User: A lone aspartate sits among leucines and isoleucines on the helical side of this site, next to a β-strand. The target is an ACT domain-containing protein from Candidatus Altarchaeota, and the binder is a nanobody.

Target: MKFTAVLKTESGDAQSVSKALQIDNVDMENFSIDTGAEKDTIVTKIEAEKINTLLSSLDDVIKCQMVAEDNIKKMKNSREVNF

Starting nanobody: QVQLQESGGGLVQAGGSLRLSCAASGNTSSVYLMGWYRQAPGKEREFVAGILYSATIIADSVKGRFTISRDNAKNTVYLQMNSLKPEDTAVYYCAAEDSFGEPTYWGQGTQVTVSS

Predicted structure:
């Protein structure tokens, strides 16, 4: 690999959000994405051979994380209303 | 319009350290990626390090020796270069993007020369 990115973010439900993102985990010879959670912190590490591939993948991860955070928040609010 | 100004380059002995600064000015609210490229004589410009939101990106050739950071209040990114080697000799360019792809804005460059 020639390039490495590390993204660390705080989440109110890091386990649920990281699990949603782990669907996109990849471990290939020239490209990898690994998302996990450490307490309340989501950590995504991306490795790639080309910088533009890494940057595009990083942008996709950030956008997917925003969607996952919103969806999980909505699911919890819907459950609370029913109770 | 975004203007980028590099500073901190110079001549240093191998094993030494330098810290480059890049101050961004103008309409900086649209800039989402800031970073550093370098170009050695007779070679193509290559990516060194960048920051996108809270993510840091580093070229593996300088990983462990170079560190990138940002001061959001000053719209400034820094490249801390430690354990410098003669092969790090290059003009270092600050670059910024407002969309993925090629950098949209470039600084004028700052020379870094590492002597044996």
């Amino acid at each position: 690999m020639k390039f490495t990115a590390v993204l660390k973010t705080e989440s109110g439900d890091a386990q649920s959000v990281s699990k949603a993102l782990q669907i996109d985990n990849v471990d290939m010879e020239n490209f990898s994405i690994d998302t996990g959670a450490e307490k309340d912190t989501i950590v995504t590490k991306i490795e790639a051979e080309k910088i533009n591939t890494l940057l595009s993948s990083l942008d996709d991860v950030i956008k997917c994380q925003m969607v996952a955070e919103d969806n999980i928040k909505k699911m919890k609010n819907s459950r609370e209303v029913n109770f | 319009q975004v203007q980028l100004q590099e500073s901190g380059g110079g001549l240093v002995q191998a094993g030494g350290s330098l810290r480059l600064s890049c101050a961004a000015s103008g309409n900086t609210s649209s800039v989402y990626l800031m970073g550093w490229y370098r170009q050695a004589p007779g070679k193509e410009r290559e990516f060194v390090a960048g920051i996108l939101y809270s993510a840091t990106i580093i070229a593996d050739s300088v990983k462990g020796r170079f560190t990138i950071s940002r001061d959001n209040a000053k719209n400034t990114v820094y490249l801390q270069m430690n354990s410098l080697k003669p092969e790090d000799t290059a003009v270092y360019y600050c670059a910024a993007e407002d969309s993925f792809g090629e950098p949209t804005y470039w600084g004028q460059g700052t020379q870094v020369t590492v002597s044996s």

How do they fit together?

Model: Every structure and binding outcome here comes from computational prediction, not measurement. With residues numbered sequentially along each chain, the binder's T56 and I58 in CDR2 and framework D60 pair backbone to backbone with the target's strand at V6, T4 and K2. Binder I57 nestles against target A5, L54, L55 and L58, while binder L33, L52 and Y53 lie against the helix.

User: Does L52→V/I57→A/F100→I reduce the binder's affinity for the target?

Model: Yes, predicted affinity falls sharply. In CDR2, A57 keeps only target A5, losing the helix leucines, and V52 trades target I62 for L55. New contacts from CDR3's I100 to target S56 and D59, and a hydrogen bond from binder Y53 to D59, do not compensate. A hollow at binder position 57 is a plausible cause, though the mutations are not separated. The start remains the reference, the best design so far.

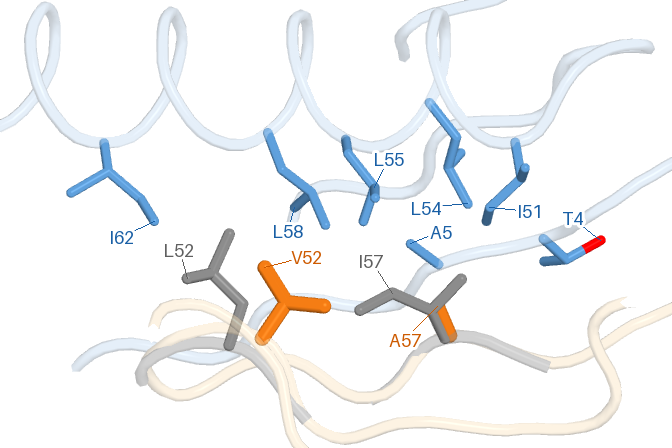
Binder I57→A and L52→V, with old side chains gray and new ones orange, beside target residues in blue, including A5, L55, L58 and I62. Dashes in these pictures mark polar contacts in a single prediction; the discussion ignores those that don't recur across predictions.

User: Does L33→T/Y53→F/F100→K make it bind better?

Model: No, it is predicted to bind far worse. CDR1's L33 rests on target L55 in the reference, and CDR2's Y53 on target I62. The variant cannot be placed reliably, so lost hydrophobic cover from the smaller, polar threonine is only one possible explanation.

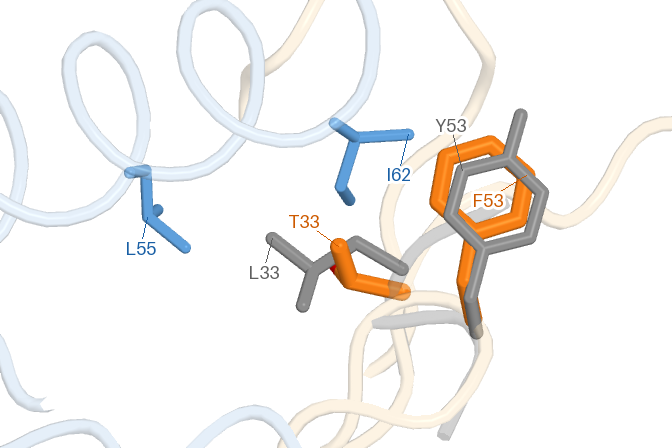
Binder Y53→F and L33→T with target L55 and I62.

User: Up, down, or flat: binding after F100→R?

Model: Flat, by prediction. Neither phenylalanine nor arginine holds a steady target contact from this CDR3 position, which probably explains why such different side chains fare alike. The reference stays.

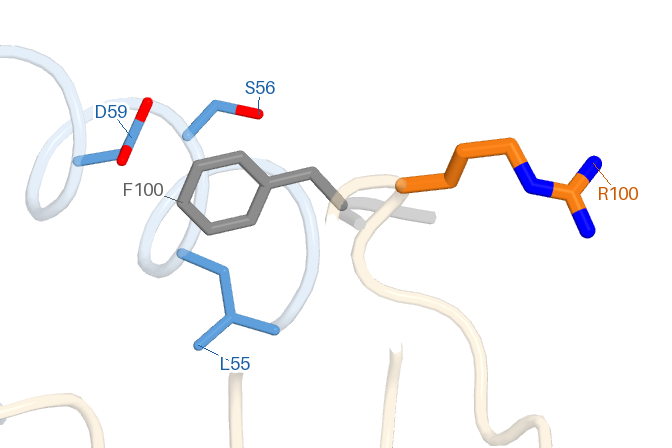
Binder F100→R with target L55, S56 and D59.

User: Does G101→L weaken binding?

Model: No, computed affinity seems steady. The CDR3 glycine has no lasting contact with the target, and the leucine finds none either. The mutation is not kept.

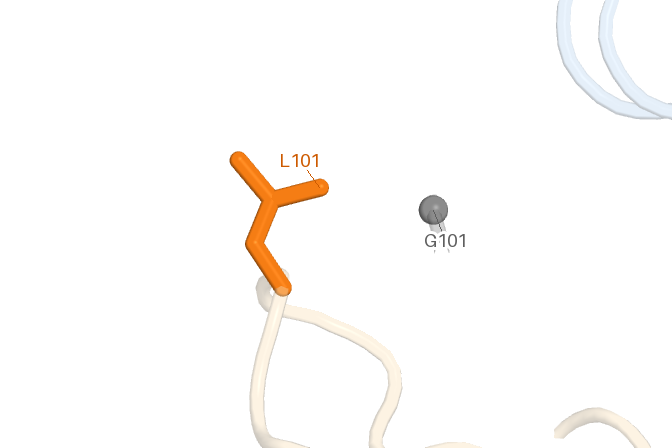
Binder G101→L, with the old binder laid onto the new pose and no target residue near enough to draw.

User: Quick question: does L52→M improve binding?

Model: Yes, predicted binding goes up. Leucine at this CDR2 position touches target L58 and I62; methionine keeps both and adds L55 and D59. Its longer, flexible, unbranched side chain seems to follow the helix surface better while staying hydrophobic. This becomes the reference.

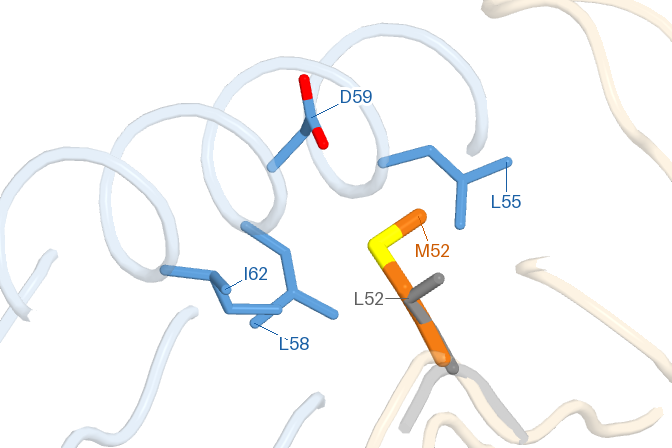
Binder L52→M with target L55, L58, D59 and I62.

User: On that reference, is binding up, down, or flat after G101→L?

Model: Flat in the model. This time the CDR3 leucine settles against target L55 and S56, where glycine has no steady contact. Added contact evidently need not bring a gain, and the mutation is left behind.

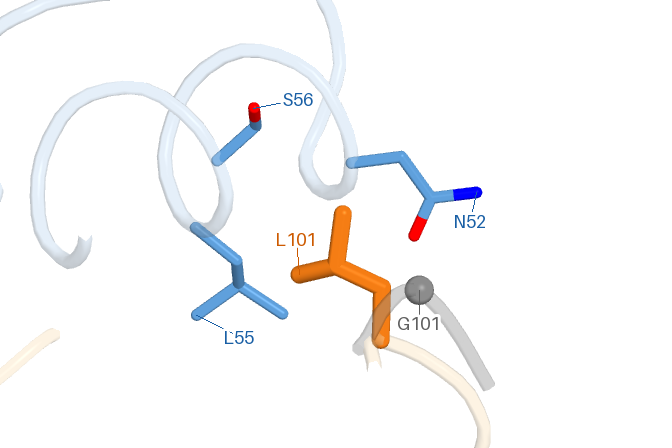
Binder G101→L with target N52, L55 and S56.

User: Does Y53→M reduce affinity?

Model: Yes, predicted affinity decreases. The CDR2 tyrosine leans on target I62, whereas methionine finds no stable partner. Neighbouring binder M52 also loses target L55, D59 and I62, so the cost may come from loosening the loop's fit on the helix. New hydrogen bonds, between the backbones of binder S54 and target K8 and from binder K63 to target T4, do not make up for it.

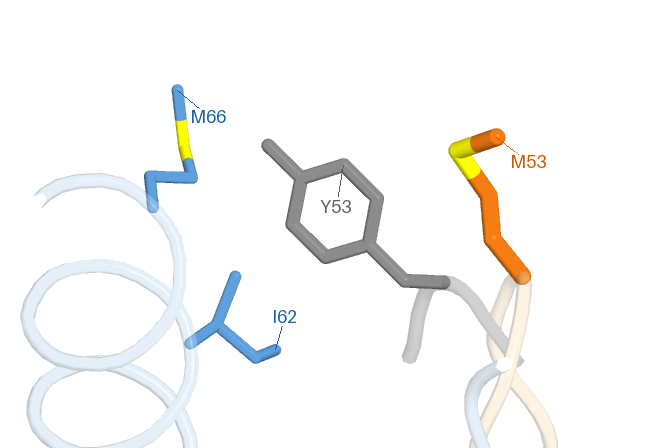
Binder Y53→M with target I62 and M66.

User: Does Y53→H/A55→I/I58→L make it bind better?

Model: No, modelled binding is much worse, with no dependable arrangement of the complex. In the reference, these CDR2 residues respectively touch target I62, fit against target L7 and L58, and pair with the backbone of target T4. Isoleucine may crowd the alanine's space, but no single mutation can be blamed.

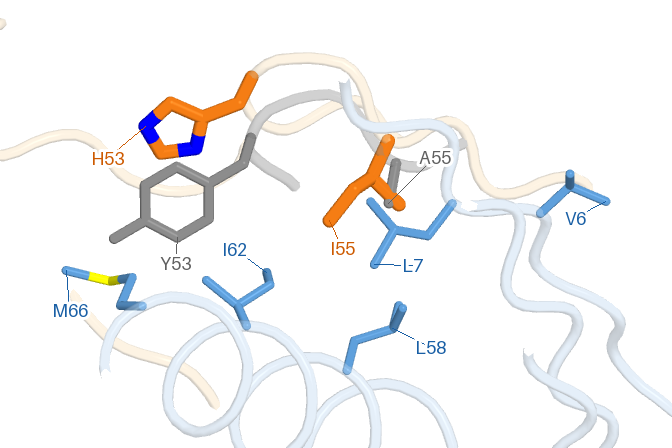
Binder A55→I and Y53→H with target V6, L7, L58, I62 and M66.

User: Up, down, or flat after I57→P/I58→H/F100→Y?

Model: Far down, the prediction says. Binder I57 normally bridges the target's strand and helix, and binder I58 pairs with target T4. The variant's position is too uncertain to read contacts from. Proline suits β-strands poorly and could disturb both packing and pairing, although the other mutations may contribute.

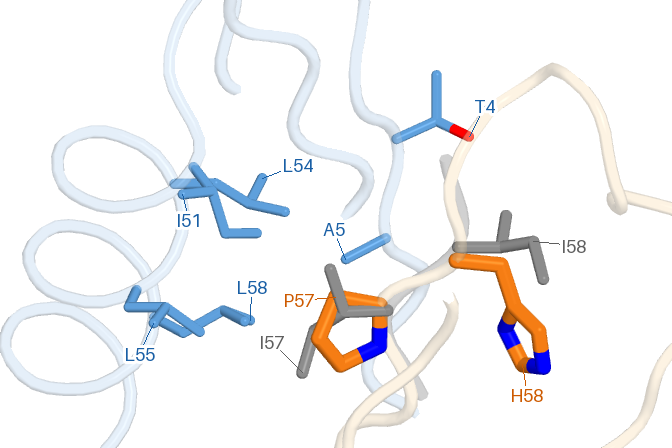
Binder I57→P and I58→H with target T4, A5, I51, L54, L55 and L58.

User: Does S99→K cost any affinity?

Model: No, expected affinity is about the same. Neither serine nor lysine engages the target steadily from this part of CDR3, so the new charge appears to have no partner. The reference still carries only L52→M.

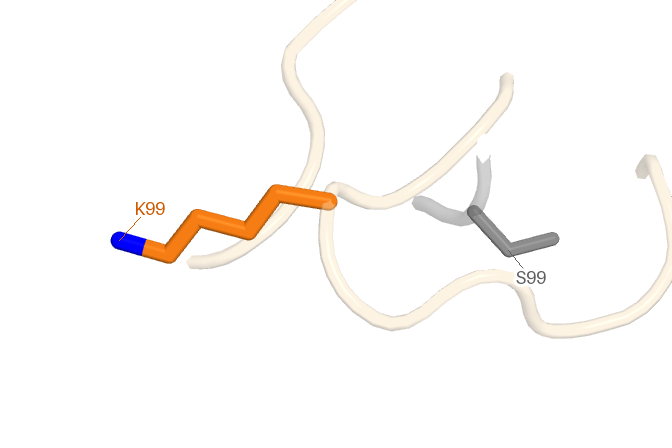
Binder S99→K, with the old binder superimposed on the new pose and no target residue close enough to show.

User: Is binding any better with A55→V/A59→Y/F100→V?

Model: No, it is predicted to be far worse. The two CDR2 alanines lie close against the target, A55 on its L7 and L58, and A59 on its F3. Larger side chains might push the paired strands apart, but the variant gives no trustworthy structure to check that against.

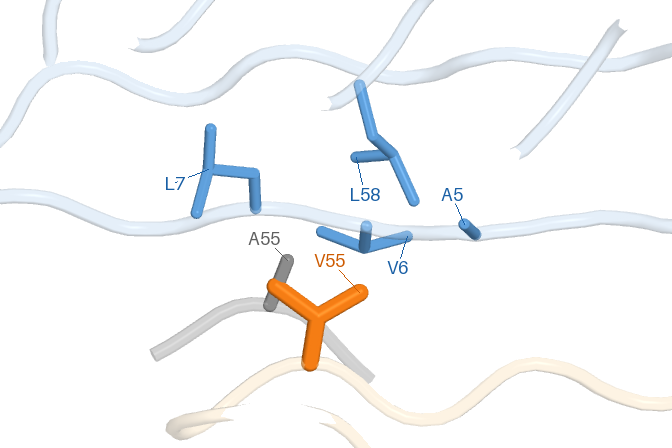
Binder A55→V with target A5, V6, L7 and L58.

User: Up, down, or flat with Y32→L/I57→V/I58→V?

Model: Steeply down, as computed. In the reference, CDR1's Y32 only grazes target D59, while the two isoleucines supply central packing and strand pairing. Valine suits strands but is one carbon smaller, so it may underfill the space at binder position 57. With three mutations and no reliable placement, that stays a guess.

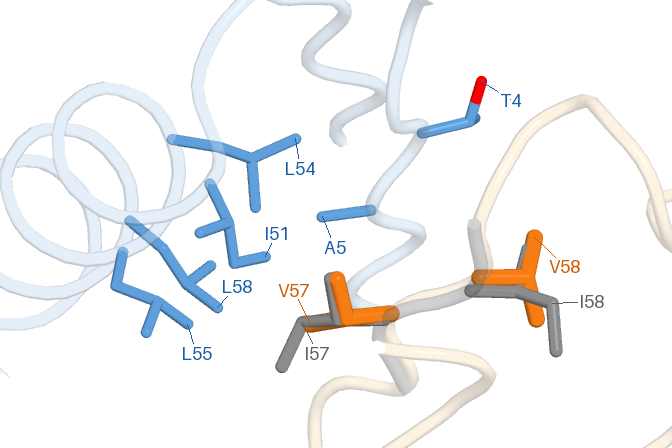
Binder I57→V and I58→V with target T4, A5, I51, L54, L55 and L58.

User: Does I57→T alone reduce affinity?

Model: Yes, predicted affinity drops greatly, and no convincing complex emerges. Threonine branches like isoleucine, but it is shorter and would bring a hydroxyl among target A5, L54, L55 and L58. This step isolates the position and suggests that the patch needs hydrophobic bulk.

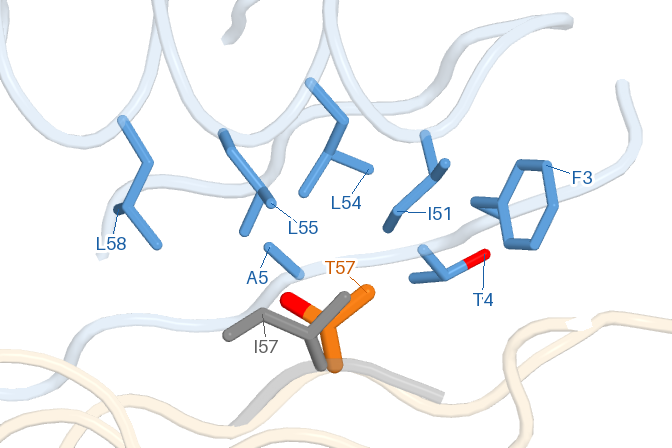
Binder I57→T, laid onto the earlier design's pose, with target residues including A5, L54, L55 and L58.

User: Does Y53→A/S54→E/T56→L make it bind better?

Model: Yes, modelled binding goes up. In CDR2, A53 only brushes target I62, E54 skims target V6 and L7 much as serine does, and L56 keeps the backbone hydrogen bond to V6. Elsewhere, binder Y32 now rests against target D59 and hydrogen-bonds to it, while binder I57 loses target L55.

A small shift may be letting the tyrosine meet the aspartate, a good partner for its hydroxyl, but which mutation is responsible is unresolved. Despite the Y53→M result, a ring at binder position 53 is dispensable in this setting. All three mutations join the reference.

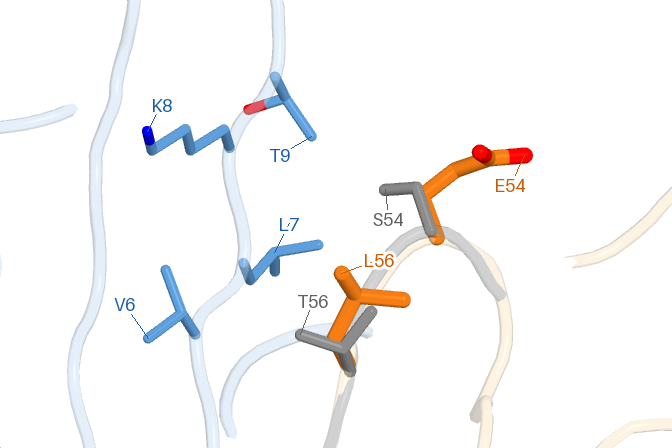
Binder T56→L and S54→E with target V6, L7, K8 and T9.

User: Up, down, or flat: binding after M52→I/I57→R/F100→W?

Model: Down by a wide margin in the prediction, with no credible placement. The step replaces both the methionine lying along the target's helix and the isoleucine against target A5, L54 and L58. Burying arginine's charge in that nonpolar patch is a likely problem, though losing methionine may also count.

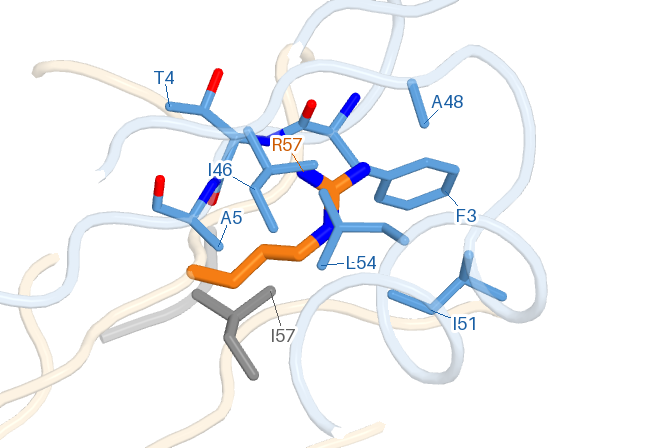
Binder I57→R, laid onto the earlier design's pose, with target residues including F3, A5, I51 and L54.

User: Does A55→G/L56→N/F100→M lower affinity?

Model: Yes, computed affinity is far lower. Glycine removes the methyl group that meets target L7 and L58, and asparagine replaces the residue paired with target V6. Both tend to favor turns over strands, so CDR2 may lose its shape, but the variant's structure is too uncertain to tell.

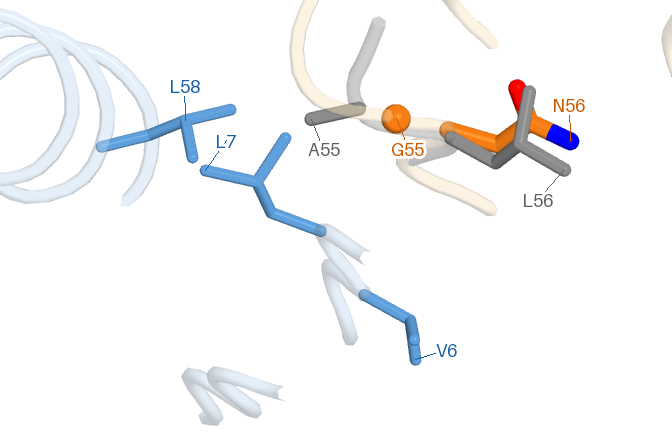
Binder L56→N and A55→G, laid onto the earlier design's pose, with target V6, L7 and L58.

User: Which design comes out best overall?

Model: The one carrying L52→M/Y53→A/S54→E/T56→L. It is predicted to bind far better than the start, with a confidently modelled interface.

Final nanobody: QVQLQESGGGLVQAGGSLRLSCAASGNTSSVYLMGWYRQAPGKEREFVAGIMAEALIIADSVKGRFTISRDNAKNTVYLQMNSLKPEDTAVYYCAAEDSFGEPTYWGQGTQVTVSS

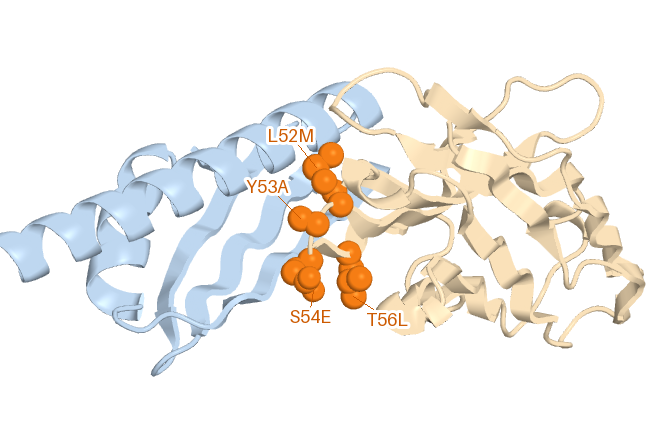
The final complex, with the target pale blue, the binder pale orange and the side chains that differ from the start as orange spheres.

User: What does this target want from a binder?

Model: The predictions favor a strand that pairs with the target's strand and turns hydrophobic side chains toward its helix. Binder L56, I58 and D60 supply the backbone pairing. Isoleucine is favored at binder position 57, between strand and helix, and flexible methionine at 52, along the helix. Around them, binder Y32 hydrogen-bonds to target D59, binder L33 covers target L55, and framework F47 covers target F3 and I51.

They also favor keeping the small alanines at binder positions 55 and 59, although replacements appear only in combined mutations. Likewise, binder A53, E54 and L56 are supported only as a set. Single mutations at CDR3 positions 99 to 101 make little predicted difference. The clearest thing to avoid is a smaller, polar residue at binder position 57. Methionine at 53 is also disfavored, as, less certainly, are charge at 57 and proline or glycine within the pairing strand.